# A nanobody against an archaeal DsrE family protein

The binder covers a mixed surface on an archaeal DsrE family protein. Acidic loops and short stretches of strand make up one side, and a helix bearing nonpolar and polar side chains makes up the other, with a lysine nearby. The binder is a nanobody of 114 residues, numbered sequentially along the chain rather than by an antibody scheme. All structures and outcomes here are computed predictions, and no binding was measured.

Target sequence: MTSKVLVIIASGNPDKALAGMMYARNAIVHEWMEDVQVVFFGPSEELLSSNEQVAKSAAALADVTEPLACKYISDQQETSEDISGLGIGVKYVGTVVSNFIKEGYVPMVW

Starting nanobody: QVQLVESGGGLVQVGGSLRLSCVVSGSVSSLNFIGWYRQAPGKRREMVADIWLGDIIDYAGSVKGRFTISRDNAKKTSYLQMNNVKPEDTGVYYCRLKYRRLYWGQGTQVTVSS

Predicted complex (target, then binder):
């Protein structure tokens, strides 16, 4: 049985994005899971540059891991520099998500 | 306690080669998410090369074809082979490991001179 999770934060709703980041950070800090990986993939990427509370929470998450954000979306929104400035890796994440799932990570979507 | 120690930095001529090493100590069983970052004076720290999920490798566009990242799980060591170095490669090179948490080394200076 695996205890590796992939936290996908997709929602453009700030409350959902904050909840996903809070779970991920706590799971890492308190070692609830063998491994926790975090990906911003969807409308949530705009929140990283446009919502102060989301940006602060993402920066705090970046202190304990390196979250990823989708480069394709962040380039279209012209937010890649803002997102990178928070300590978030900007990559093409479609294959990244697939590779995590193939390696036994359980996807959780917020 | 996990610690990362970089070595192999120094002075290298334009067009030359240098090999950096990062030795990981502590309770770490695998280097599945290990990478190299660099910081030039006045700039942000940037990714140079990383390994993730044990065997998927990504490079910054500026170093692709010139640098090669590798790792040796038995020695708990990652290597960055730097070939055909350019003045733009000057900076402090940091090893980074994701193993339950994020760990950084203290860095090793690389200076490219003509």
């Amino acid at each position: 049985m695996t205890s590796k999770v992939l936290v996908i934060i997709a929602s453009g709703n700030p409350d959902k994005a904050l909840a996903g980041m809070m779970y991920a950070r706590n799971a890492i800090v308190h070692e609830w899971m063998e491994d926790v990986q975090v990906v911003f993939f969807g409308p949530s990427e705009e929140l990283l540059s446009s919502n102060e509370q989301v940006a602060k929470s993402a920066a705090a998450l970046a202190d304990v891991t390196e979250p990823l954000a989708c480069k394709y979306i962040s380039d279209q929104q012209e937010t890649s520099e803002d997102i990178s400035g928070l300590g978030i890796g900007v990559k093409y994440v479609g294959t990244v998500v697939s590779n995590f799932i193939k390696e036994g990570y359980v996807p959780m979507v917020w | 306690q996990v610690q990362l120690v970089e070595s192999g930095g120094g002075l290298v001529q334009v067009g030359g080669s240098l090999r950096l090493s990062c030795v990981v100590s502590g309770s770490v069983s695998s280097l599945n998410f290990i990478g190299w970052y660099r910081q030039a004076p006045g700039k942000r720290r940037e990714m140079v090369a990383d390994i993730w999920l044990g065997d998927i490798i990504d490079y910054a566009g500026s170093v692709k074809g010139r640098f090669t990242i590798s790792r040796d799980n038995a020695k708990k060591t990652s290597y960055l082979q730097m070939n055909n170095v350019k003045p733009e490669d000057t900076g402090v090179y940091y090893c980074r490991l994701k193993y339950r948490r994020l760990y950084w080394g203290q860095g090793t200076q690389v200076t490219v001179s003509s």

Each round mutates the best design so far and is compared with it. Mutated positions always belong to the binder.

## Charged contacts of CDR2 and CDR3

Round 1 makes Asp58Glu in CDR2, where the aspartate forms a salt bridge with target Lys91. The variant is predicted to bind less avidly than the starting design and is dropped. It has no reliable docked structure. Since the charge is unchanged, the extra length may be the difficulty.

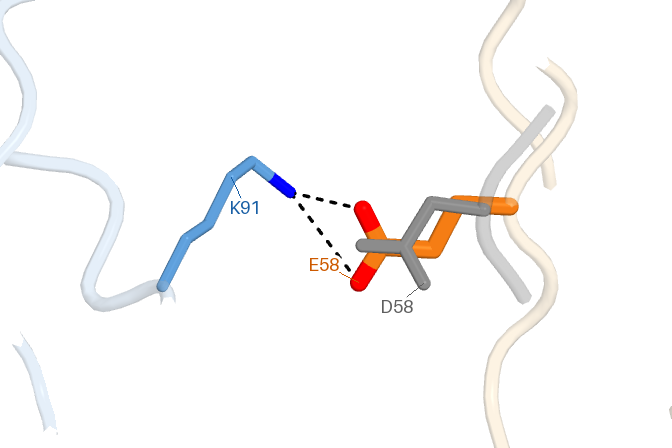
Asp58Glu beside target Lys91, with the old side chain gray, the new one orange and the target's residues blue. Throughout, dashed lines are the polar contacts of just the one model drawn; the text follows the consensus of the predictions, so the two can differ.

Round 2 tries Arg100Leu in CDR3. The arginine lies against target Glu34 and hydrogen-bonds to its backbone. The mutation is predicted to enhance affinity and is carried forward. Leucine rests against target Ile28, Glu31 and Asp35, which suggests that nonpolar contact can serve better than a positive charge here, despite the acidic surroundings.

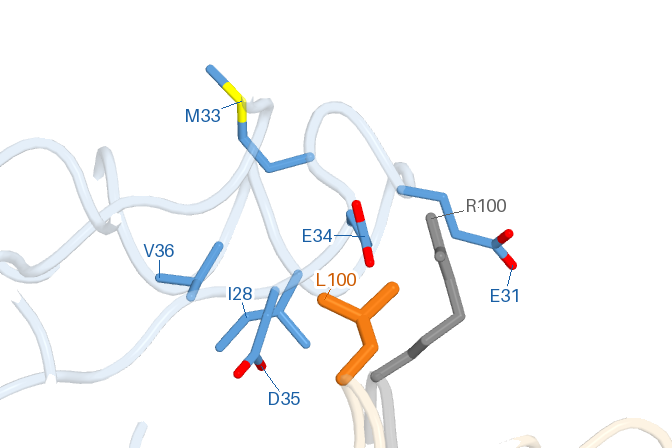
Arg100Leu with target Ile28, Glu31, Glu34 and Asp35.

Round 3 introduces Lys98Asn. This CDR3 lysine hydrogen-bonds to target Gln37 and to the backbone of target Glu66, and also leans on Glu66. Should the binder carry Asn98 here, its affinity is expected to fall sharply, so lysine stays. No dependable pose emerges. The shorter side chain may fail to reach those partners from the loop as it stands.

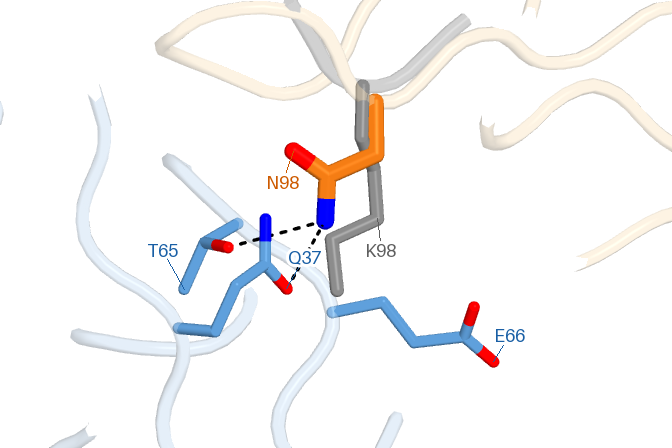
Lys98Asn near target Gln37, Thr65 and Glu66.

## Across the CDR loops

Round 4 combines Trp52Leu + Asp58Asn + Lys98Asn + Leu100Gly. In CDR2, Trp52 now contacts target Leu68, Lys91 and Phe100, and Asp58 pairs with Lys91. In CDR3, Lys98 bonds to target Gln37 and Glu66, while Leu100 touches target Ile28, Glu31 and Asp35. The variant is likely, by prediction, to bind far more avidly and becomes the best design so far.

Leu52 and Asn58 both sit against target Lys91. Asn98 hydrogen-bonds to target Gln37, Thr65 and the Glu66 backbone, and the Gly100 backbone bonds to target Asp35. Binder Leu53 also gains a backbone hydrogen bond to target Asn99. No single mutation can be credited, but Asn98 fared badly alone, so its value evidently depends on context. Glycine may let CDR3 settle close enough for the shorter residue.

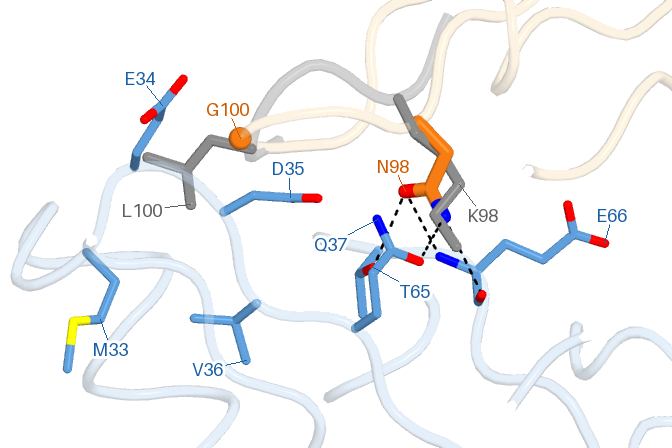
Leu100Gly and Lys98Asn with target Asp35, Gln37, Thr65 and Glu66.

Round 5 tests Phe33Leu + Asn58Asp + Tyr99Pro + Gly100Arg. Phe33 in CDR1 touches target Gln37 and Phe100, and Asn58 meets target Lys91. Tyr99 bonds to target Glu34 and lies along Asp35, the partner of the Gly100 backbone. This set is predicted to lower affinity greatly and is discarded. Without a trustworthy pose the cause stays open, though proline next to a lost glycine could restrict CDR3.

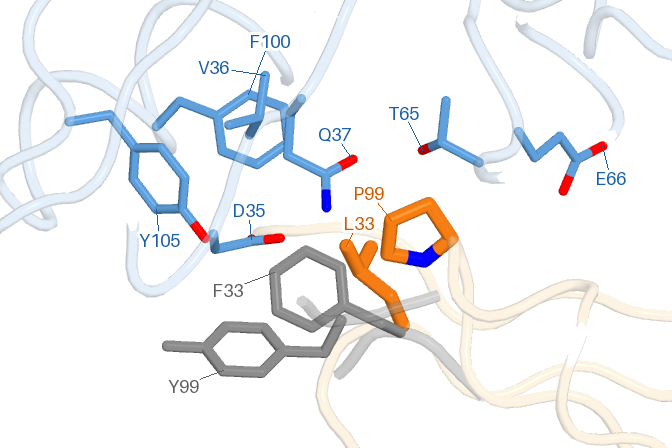
Tyr99Pro and Phe33Leu laid onto the earlier design's pose, near target Asp35, Gln37 and Phe100.

Round 6 makes Leu102Gln in CDR3. The leucine rests on target Val64 and Thr65 and shares a backbone hydrogen bond with Val64. With glutamine, predicted affinity falls steeply, and leucine is kept. The variant cannot be placed with confidence. A polar amide probably suits this small greasy patch poorly.

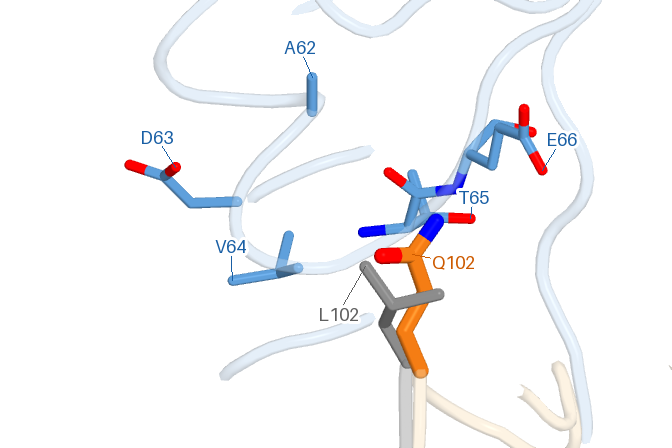
Leu102Gln laid onto the earlier design's pose, beside target Val64 and Thr65.

## CDR2 against the strand and helix

Round 7 tries Leu52Thr, replacing a leucine that leans on target Lys91. The variant is expected to bind less avidly and is set aside. Threonine only grazes Lys91. Binder Ser29 gains a hydrogen bond to target Glu34, but those from binder Tyr37 to target Glu66 and from binder Leu53 to target Asn99 disappear. Threonine seems too small to keep CDR2 seated.

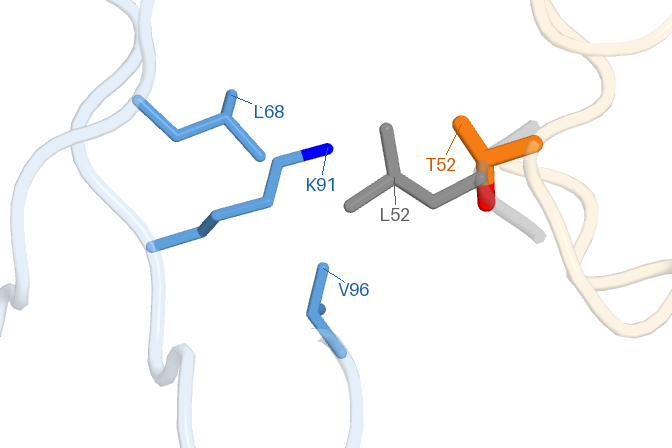
Leu52Thr with target Leu68, Lys91 and Val96.

Round 8 introduces Leu53Val. Leucine lies on the target helix at Asn99, Phe100 and Glu103, with its backbone bonded to Asn99. The mutation is predicted to enhance affinity and is adopted. Valine keeps those contacts and adds target Val96, while binder Phe33 shifts toward target Glu66 and Leu68, and binder Ser29 bonds to target Glu34. The compact side chain may fit the helix more snugly.

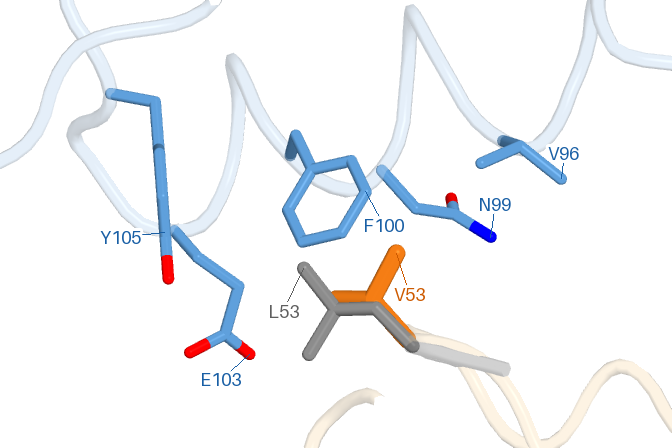
Leu53Val against target Val96, Asn99, Phe100 and Glu103.

## The interface rim and the CDR3 loop

Round 9 makes Arg101Leu, at a CDR3 arginine that only brushes target Ile28, Val29 and Val64. Should the binder carry leucine, its affinity is expected to hold steady, so arginine remains. Leucine settles on Ile28, while binder Ser29 loses its bond to target Glu34. The changes may offset each other, or both may matter little.

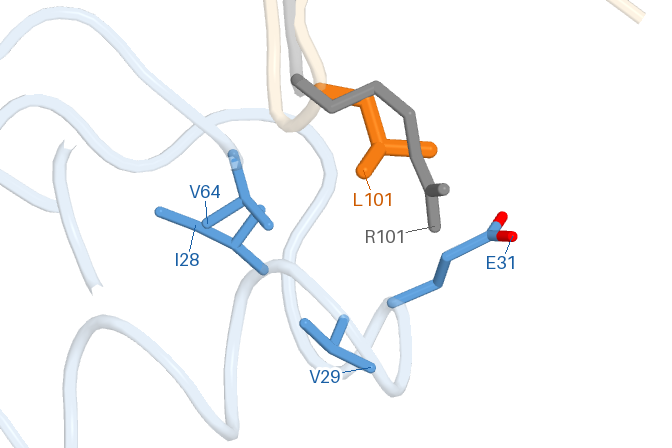
Arg101Leu near target Ile28, Val29, Glu31 and Val64.

Round 10 tests Gly54Asn in CDR2, where glycine scarcely reaches target Asn99. The variant is predicted to bind less avidly and is not kept. The new side chain contacts Asn99, but the backbone bond from binder Val53 to that residue is lost. A side chain here probably disturbs the turn that presents Val53.

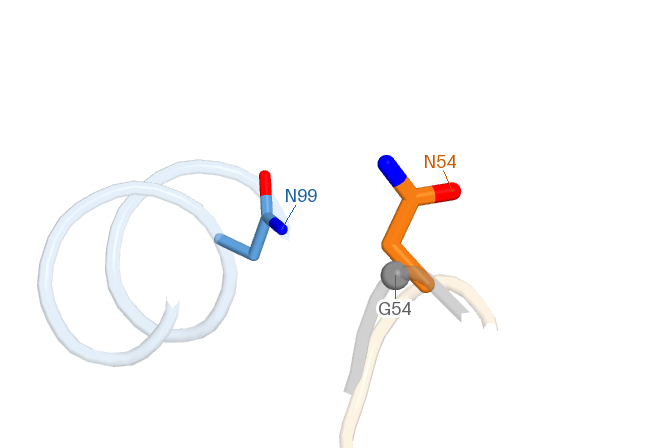
Gly54Asn beside target Asn99.

Round 11 tries Ile56Val, trimming a CDR2 residue that touches target Thr95 and Val96. The mutation is predicted to preserve affinity, and the best design so far stands. Valine keeps Val96 and gives up Thr95, so the Thr95 contact appears dispensable.

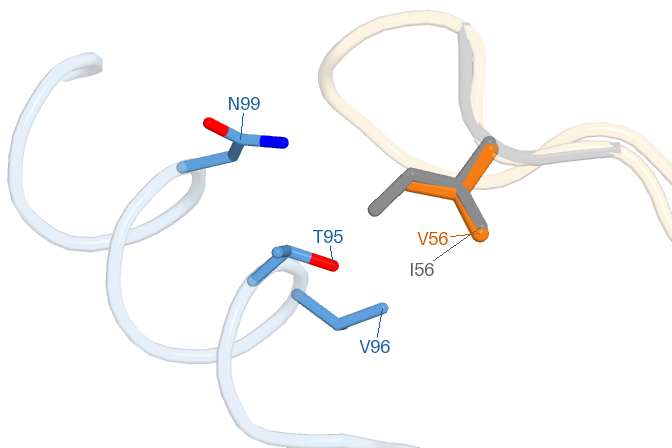
Ile56Val with target Thr95, Val96 and Asn99.

Round 12 pairs Ile56Val + Arg101Leu. Ile56 again starts on target Thr95 and Val96, and Arg101 at the edge of target Ile28, Val29 and Val64. With both mutations, predicted affinity stays about level, and the pair is not adopted. Val56 contacts Val96 and Leu101 contacts Ile28. Hydrogen bonds from binder Ser29, Asn98 and Leu102 to target Glu34, Gln37 and Val64, respectively, drop out, and the contacts do not explain why this costs so little.

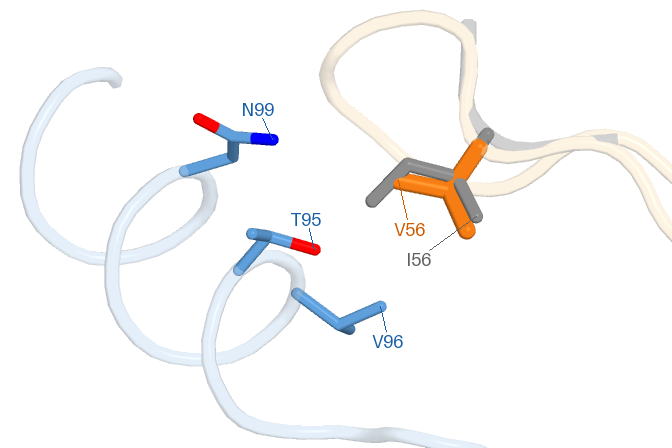
Ile56Val near target Thr95, Val96 and Asn99.

Round 13 combines Phe33Leu + Tyr99Phe + Gly100Arg + Arg101Leu. Phe33 rests on target Glu66 and Leu68, Tyr99 bonds to target Glu34, Gly100 bonds to target Asp35, and Arg101 makes only glancing contact. The variant is expected to bind far less avidly and is dropped. It yields no reliable pose. Arg101Leu was tolerated alone, and Phe33Leu and Gly100Arg recur from round 5, which makes those two suspects without isolating either.

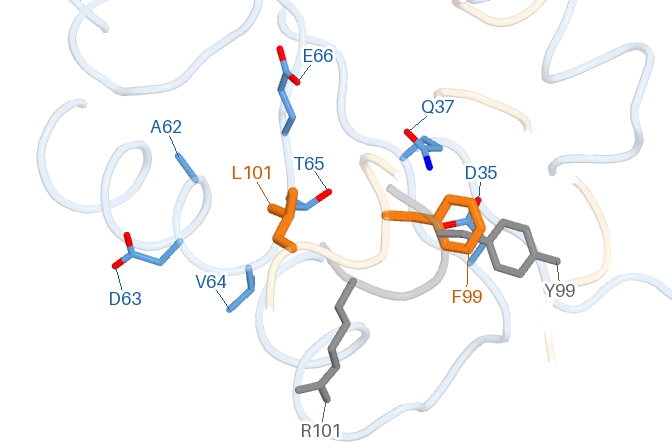
Tyr99Phe and Arg101Leu laid onto the earlier design's pose, near target Asp35, Gln37, Val64 and Thr65.

## The CDR2 turn and its neighbors

Round 14 restores the starting residue with Leu52Trp. Leucine now touches target Lys91 and Val96. The mutation is predicted to lower affinity greatly, so leucine stays. Tryptophan adds target Leu68, but binder Asp50 loses its salt bridge with Lys91 and binder Ile56 leaves target Thr95. The large ring probably crowds its neighbors away from the target.

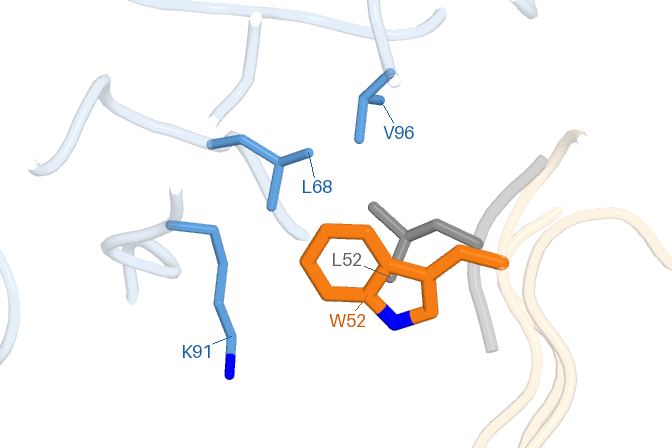
Leu52Trp among target Leu68, Lys91 and Val96.

Round 15 makes Gly54Ser, at the glycine lying just off target Asn99. Should the binder carry serine, its affinity is expected to drop sharply, and glycine is retained. Serine hydrogen-bonds to target Glu103, yet binder Val53 again loses its backbone bond to Asn99. That shared loss suggests the turn needs glycine, though it does not explain why serine costs more than asparagine.

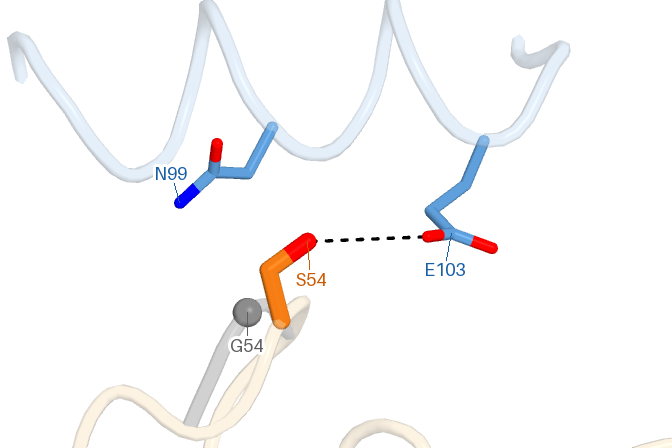
Gly54Ser with target Asn99 and Glu103.

Round 16 tries Leu52Tyr, again replacing the leucine on target Lys91 and Val96. The variant is predicted to bind less avidly and is set aside. Tyrosine contacts target Leu68 and Lys91, and as with tryptophan, the salt bridge from binder Asp50 breaks. With threonine also disfavored, this site seems to want a medium-sized aliphatic residue.

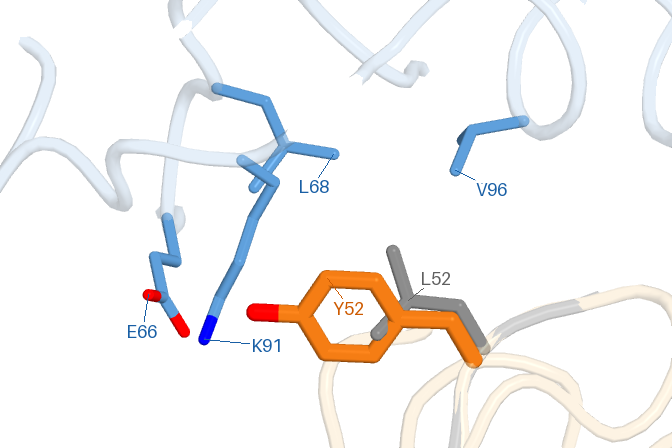
Leu52Tyr near target Glu66, Leu68, Lys91 and Val96.

## CDR3 and the base of CDR2

Round 17 tests Leu102Ile, where leucine covers target Val64 and Thr65 and bonds to the Val64 backbone. The mutation is predicted to preserve affinity and is not carried forward. Isoleucine reproduces those contacts, although binder Ser29 loses its bond to target Glu34. Set beside glutamine, this suggests that nonpolar character matters more than branching.

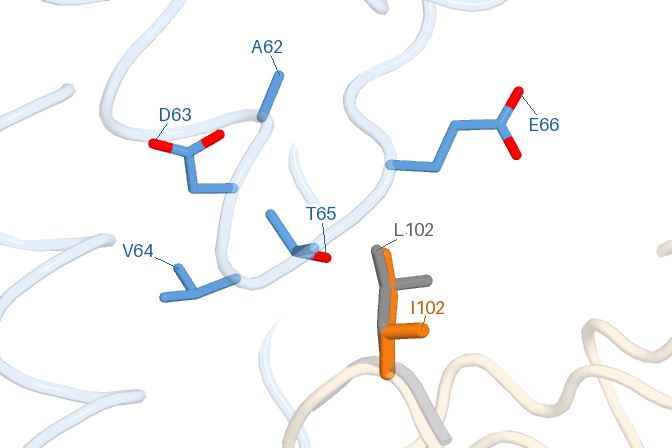
Leu102Ile beside target Val64 and Thr65.

Round 18 pairs Ile56Val + Tyr99Lys. Ile56 touches target Thr95 and Val96, while Tyr99 hydrogen-bonds to target Glu34 and lies along Glu34 and Asp35. With this pair, affinity is predicted to rise, and the variant becomes the best design so far.

Val56 keeps Val96, and Lys99 lies against Glu34. The backbones of Lys99 and Gly100 now pair with that of target Val36, and Gly100 also bonds to target Thr65. Binder Asn32 reaches target Tyr105, while the bonds from Gly100 to target Asp35 and from binder Leu102 to target Val64 are lost. Ile56Val alone was neutral, which points to Lys99 or the combination, perhaps through closer backbone pairing.

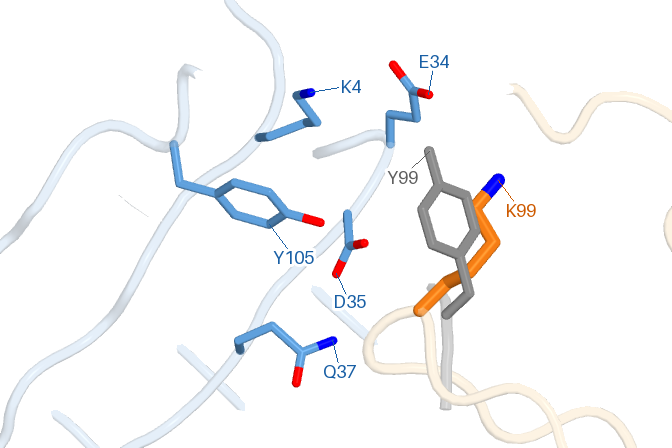
Tyr99Lys near target Glu34, Asp35, Gln37 and Tyr105.

Round 19 makes Asp50Gly in CDR2. The aspartate forms a salt bridge with target Lys91 but also sits near the like charge of target Glu66. The variant is expected to bind far less avidly and is discarded. No credible pose is found. The salt bridge probably outweighs the repulsion, though glycine could also loosen the binder's own strand.

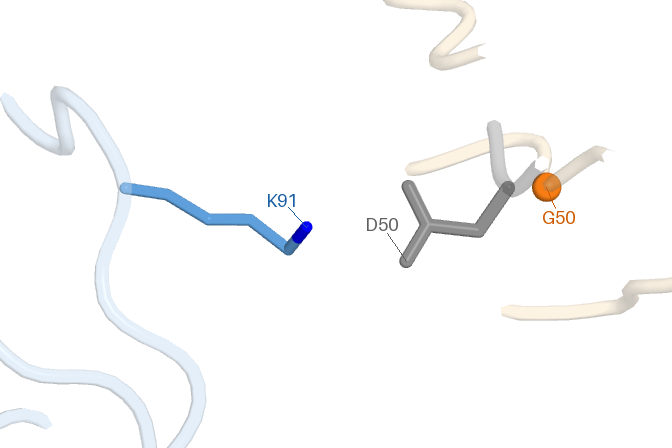
Asp50Gly beside target Lys91.

## The resulting design

The best design overall comes from round 18. Relative to the start it carries Trp52Leu + Leu53Val + Ile56Val + Asp58Asn + Lys98Asn + Tyr99Lys + Arg100Gly. It is predicted to bind far more strongly, with a confidently modelled interface.

Final nanobody: QVQLVESGGGLVQVGGSLRLSCVVSGSVSSLNFIGWYRQAPGKRREMVADILVGDVINYAGSVKGRFTISRDNAKKTSYLQMNNVKPEDTGVYYCRLNKGRLYWGQGTQVTVSS

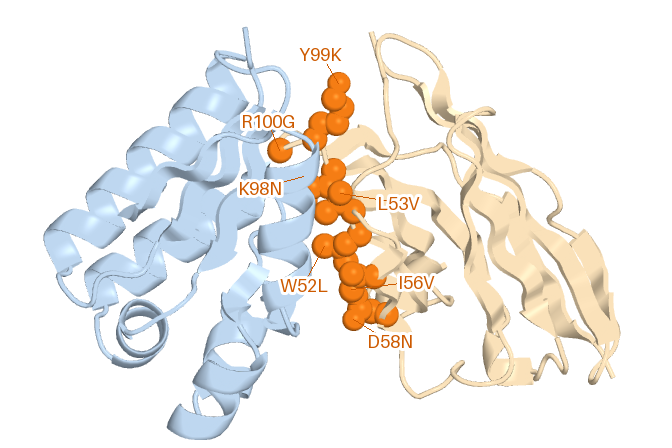
The whole final complex, with the target pale blue, the binder pale orange and side chains that differ from the start as orange spheres.

## What the target wants from a binder

Along the target helix, the predictions favor compact nonpolar residues: leucine at binder position 52, valine at 53, and valine or isoleucine at 56. Glycine at 54 appears to protect the backbone bond to target Asn99. They also favor Asp50 opposite target Lys91. Binder Tyr37 and Arg96 engage target Glu66 in the final model, but neither was varied.

Along the target's strand and acidic loops, the predictions favor a CDR3 that hydrogen-bonds extensively through its backbone, with Asn98, Lys99 and Gly100 together. Position 102 wants leucine or isoleucine over target Val64 and Thr65, while position 101 tolerated either arginine or leucine when tested.

The predictions disfavor aromatic rings or threonine at 52, side chains at 54, glutamate at 58, glutamine at 102, glycine at 50, and Asn98 without its accompanying mutations. Phe33Leu and Gly100Arg also merit caution, though they were only tested together in larger sets. An added contact is a poor bargain in these models when it displaces the Lys91 salt bridge or the backbone bond to Asn99 on the target.